Engineer: The target is a Rieske domain-containing protein from Actinomycetes, possibly just one domain of it. The site is an acidic patch with a tryptophan in a loop, and the design is a helical minibinder of 73 residues.

Target sequence: MTDGAPGRAADWKVVATIDDLWEGDVGEFYADGLPILLVHLRSGEIRAFAGACPHAGFPLADGDVDGGVLTCSAHSWEFDLDTGAGLNPDNCQLMRYQVRRDGDLIAVAVPQNGVKT

Starting design: SLPMLYKALALYLMEEAKKIRDRVFASGKYSEEEKERINDKLVEIRRLARIIVINPEHRSEEIMRKIMDIINQ

What does R50M do in the binder's second helix?

Analyst: Every structure and effect on binding here is computed, not measured. Arg50 forms a salt bridge with target Asp25 and hydrogen-bonds to the backbone of target Val26. The variant is a far poorer predicted binder, with no reliable placement. Methionine probably suffers from having neither the charge nor the hydrogen-bond donors.

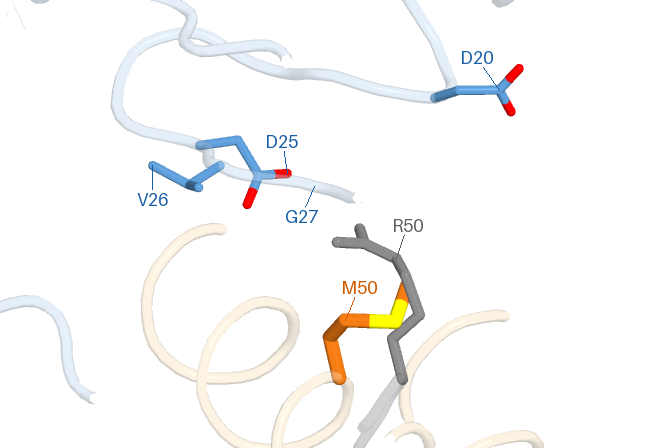
R50M near target Asp25 and Val26, with the old side chain gray, the new one orange and target residues blue. Here and below, any dashes link polar atoms that lie close in one sampled model; the discussion ignores those that don't recur across predictions.

Engineer: What about V43K/R46K?

Analyst: Val43 rests against target Trp22 and Asp25. Arg46 touches Trp22, pairs with Asp25 and hydrogen-bonds to the target backbone at Asp19 and Asp20. The variant comes out far behind in the prediction. Its position is uncertain, and neither mutation can be blamed alone.

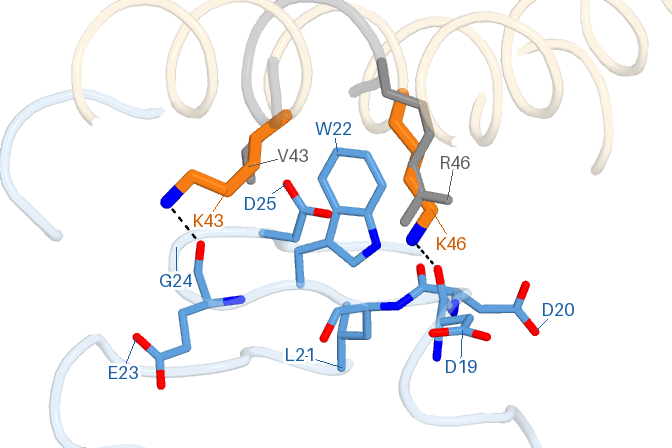
V43K/R46K near target Asp20, Trp22 and Asp25.

Engineer: And R46I/H58R?

Analyst: This replaces the same Arg46, plus His58, a loop residue without lasting target contact. It is predicted to improve binding and becomes the running best. Ile46 lies against target Trp22, Arg58 pairs with target Asp62, and binder Ile54 now meets target Glu28. Nonpolar packing, the new salt bridge or both may account for the gain.

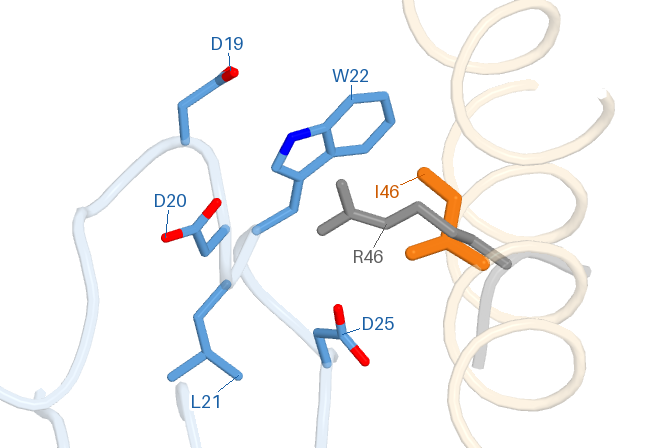
R46I near target Trp22 and Asp25.

Engineer: How does R21F fare on that background?

Analyst: Arg21, in the first helix, leans on target Trp22. The predicted effect is strongly negative, and no dependable complex emerges. A rigid ring may fit poorly where a flexible cation can lie along the indole.

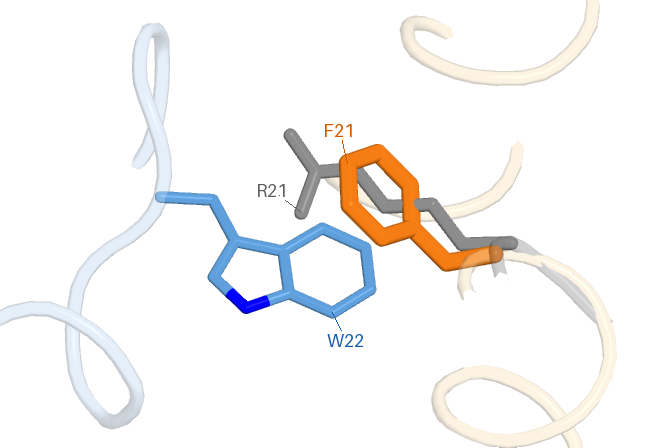
R21F beside target Trp22.

Engineer: What happens with I54A/K66M?

Analyst: Ile54 touches target Glu28, while Lys66, in the third helix, pairs with target Asp64. This is a much poorer predicted binder. Neither new residue keeps a steady contact, and binder Arg50 loses its packing against target Phe29. Both the shortened side chain and the missing charge could contribute.

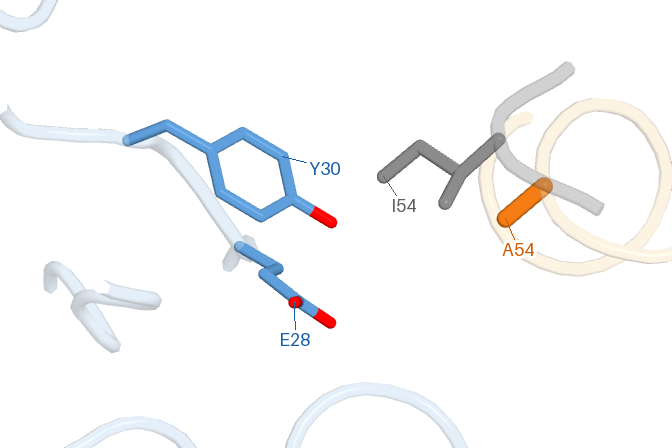
I54A near target Glu28 and Tyr30.

Engineer: And V43K alone?

Analyst: In the running best, Val43 nestles against target Trp22, Gly24 and Asp25. Lysine is predicted to impair binding severely, leaving the binder's placement unresolved. Despite the acidic surroundings, this spot seems to need something compact.

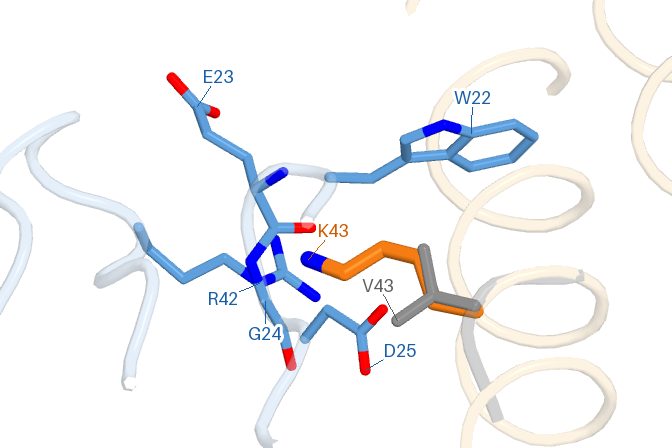
V43K near target Trp22, Gly24 and Asp25.

Engineer: What does R47L do?

Analyst: Arg47, in the second helix, contacts target Val26 and Val65 and hydrogen-bonds to the backbone of target Gly63. The prediction puts leucine far behind, without a convincing bound arrangement. It could suit the valines, but presumably lacks the necessary reach and hydrogen bond.

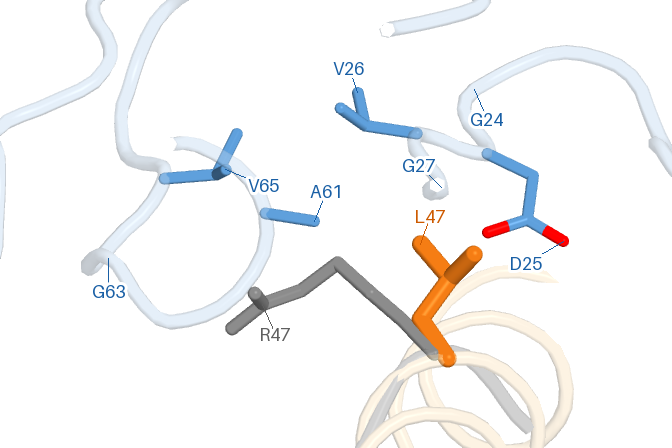
R47L near target Val26, Gly63 and Val65.

Engineer: How about N39S?

Analyst: Asn39, in the same helix, only grazes target Trp22 and Glu23. The predicted effect is large and negative, with no trustworthy placement. Such faint contacts do not explain the loss.

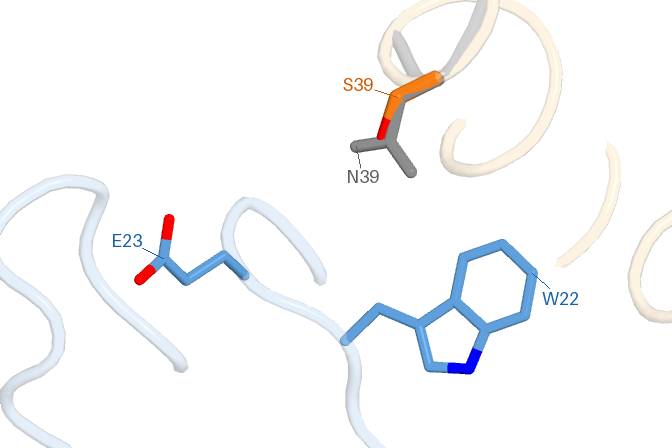
N39S near target Trp22 and Glu23.

Engineer: What comes of R21K/I46L?

Analyst: Arg21 and Ile46 both rest on target Trp22. The variant is a poorer predicted binder. Both replacements still touch that ring, but binder Lys18 loses its salt bridge to target Asp19. Altered packing may shift the first helix, though either mutation could be responsible.

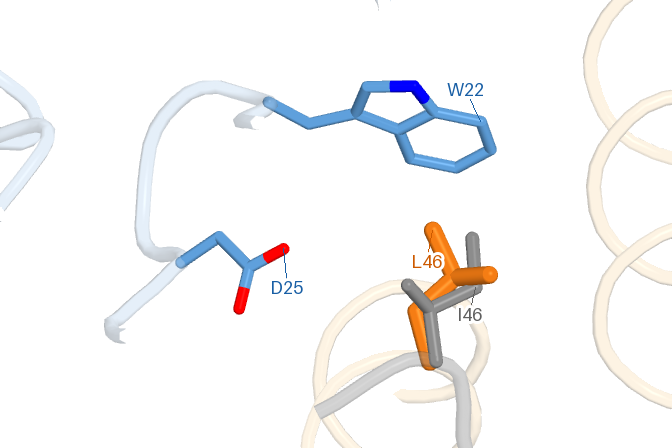
I46L near target Trp22 and Asp25.

Engineer: And K18F/R50M?

Analyst: Lys18 pairs with target Asp19 and touches Trp22. Arg50 engages the target's Asp25, Phe29 and backbone at Asp20 and Val26. Predicted binding is greatly impaired, and no clear complex forms. Removing cations from an acidic site is a plausible cause, consistent with R50M alone.

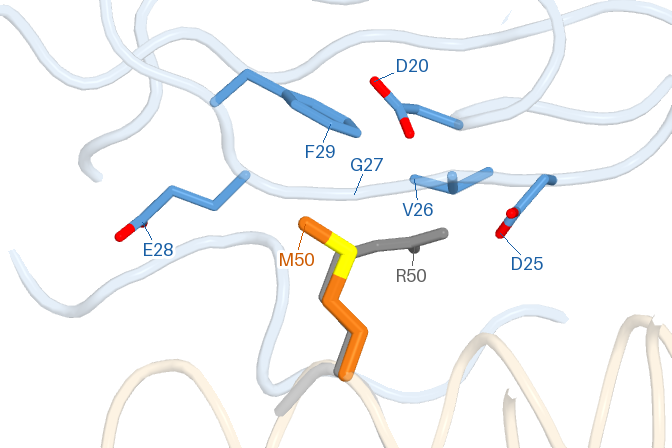
R50M near target Asp20, Asp25, Val26 and Phe29.

Engineer: What does I51L change?

Analyst: Ile51, in the second helix, sits against target Asp62. The variant falls far behind in the prediction. Leucine touches target Ala61 as well as Asp62, but binder Ile54 leaves target Glu28. The different branching may disturb how this end of the helix settles.

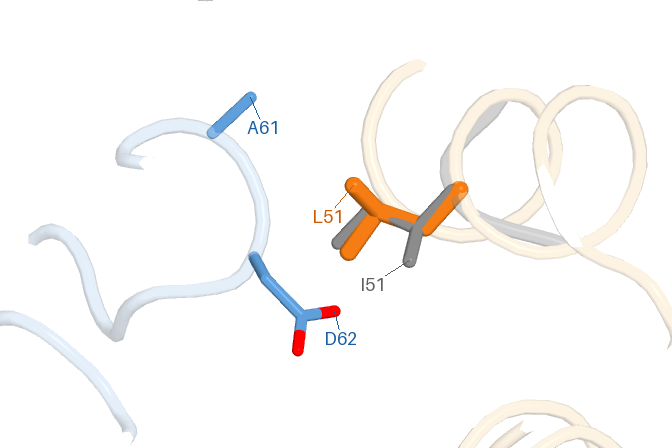
I51L near target Ala61 and Asp62.

Engineer: How does L42Q do?

Analyst: Leu42, also in that helix, just brushes target Trp22. Glutamine makes a far poorer predicted binder that cannot be placed reliably. The direct contact explains little, but leucine may support the binder's own packing.

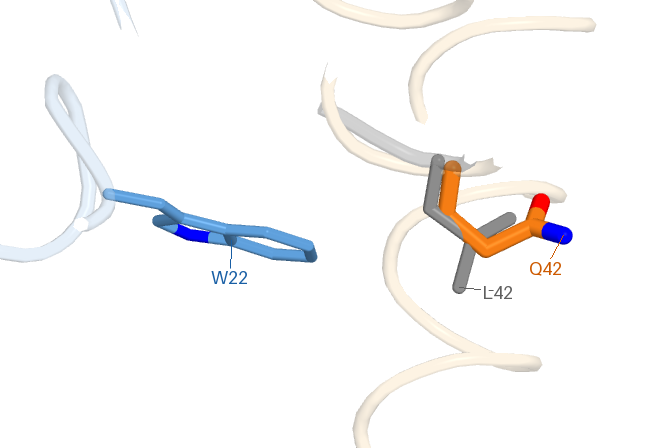
L42Q beside target Trp22.

Engineer: And K18V?

Analyst: Lys18 spans target Trp22 and Asp19. The effect on predicted binding is sharply negative, and the bound geometry is uncertain. Valine is short and neutral, so it probably cannot replace either interaction.

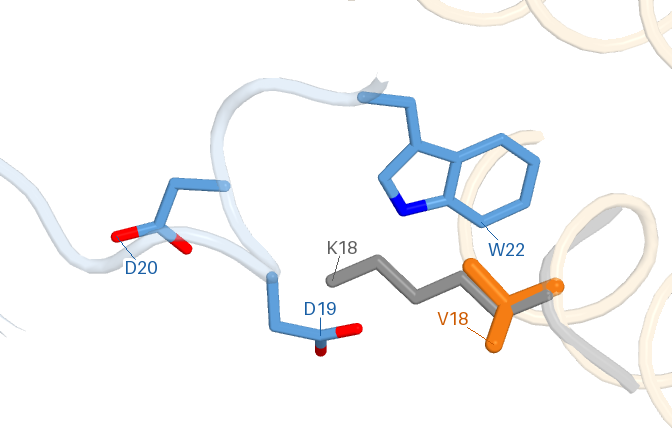
K18V near target Asp19 and Trp22.

Engineer: What about R50Y/R58Y?

Analyst: These arginines form salt bridges with target Asp25 and Asp62, respectively. The pair comes out far behind in the prediction, with no settled position on the target. Lost charge is a likely reason, though the two effects cannot be separated.

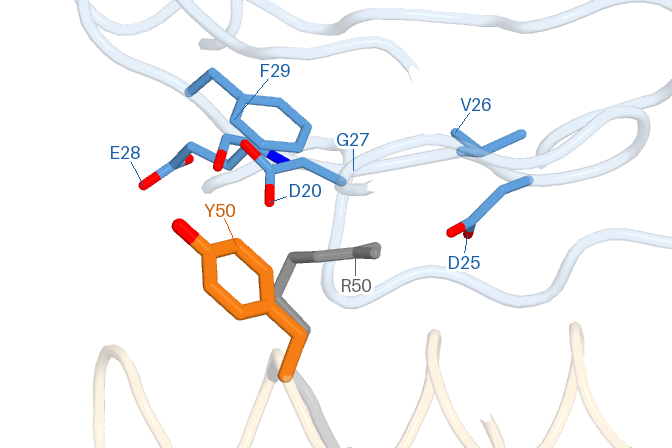
R50Y near target Asp25, Val26 and Phe29.

Engineer: What does N39Y do?

Analyst: Asn39 makes only glancing contact with target Trp22 and Glu23. The variant is a better predicted binder and becomes the running best. Tyr39 packs against both residues and hydrogen-bonds to the Glu23 backbone. It seems to span a gap that asparagine hardly bridges and the smaller serine would not.

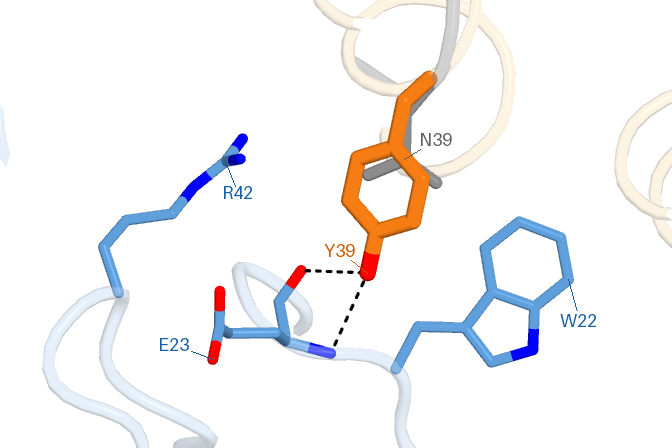
N39Y near target Trp22, Glu23 and Arg42.

Engineer: And R21A/L42Y on top of that?

Analyst: Arg21 and Leu42 both now press against target Trp22. The mutations are predicted to impair binding heavily, and no credible complex results. Alanine may uncover the ring, tyrosine may crowd it, or both.

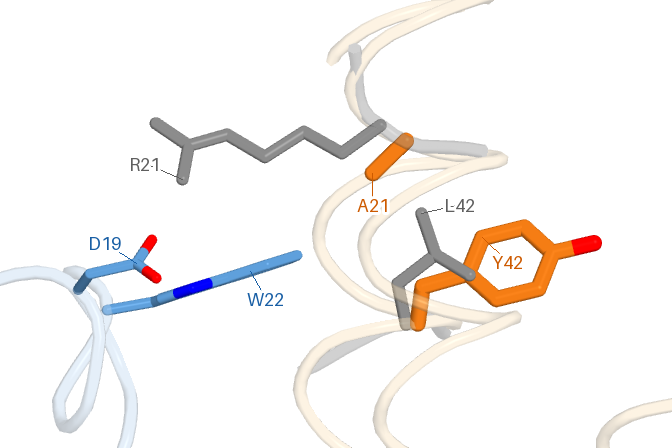
R21A/L42Y near target Asp19 and Trp22.

Engineer: Which design is best overall?

Analyst: The one carrying N39Y/R46I/H58R. It is a far better predicted binder than the start, and its interface is modelled with confidence.

Final design: SLPMLYKALALYLMEEAKKIRDRVFASGKYSEEEKERIYDKLVEIIRLARIIVINPERRSEEIMRKIMDIINQ

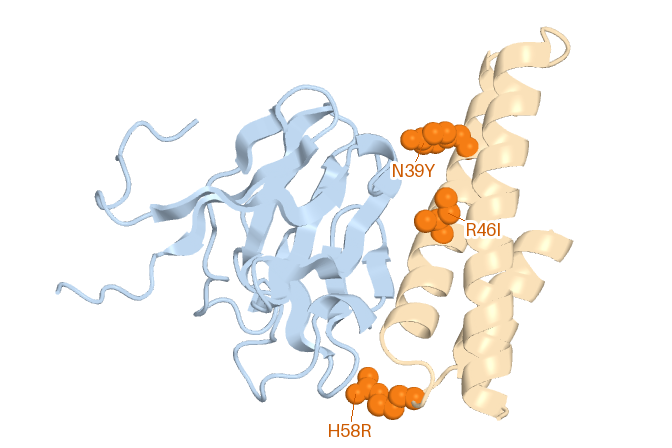
The whole final complex, with the target pale blue, the binder pale orange and the side chains changed by N39Y/R46I/H58R as orange spheres.

Engineer: So what does this target want from a binder?

Analyst: The predictions favor a close fit around target Trp22. The binder supplies it through long cationic Lys18 and Arg21, aliphatic Leu42, Val43 and Ile46, and Tyr39, whose ring adds packing and whose hydroxyl can reach the target backbone.

They also favor positive charges facing the target's acids: binder Lys18 at Asp19, Arg50 at Asp25, Arg58 at Asp62 and Lys66 at Asp64, although no variant isolates the last two. Binder Arg47, Arg50 and Arg59 hydrogen-bond to the target backbone, and binder Asp40 pairs with target Arg42. Binder Ile51 and Ile54 extend the packing to target Ala61, Asp62 and Glu28.

The predictions argue against neutralizing binder positions 18, 47 or 50, putting lysine at 43, glutamine at 42 or phenylalanine at 21, and shrinking 39. Shape appears to matter alongside chemistry, since even leucine for isoleucine at 51 is strongly disfavored.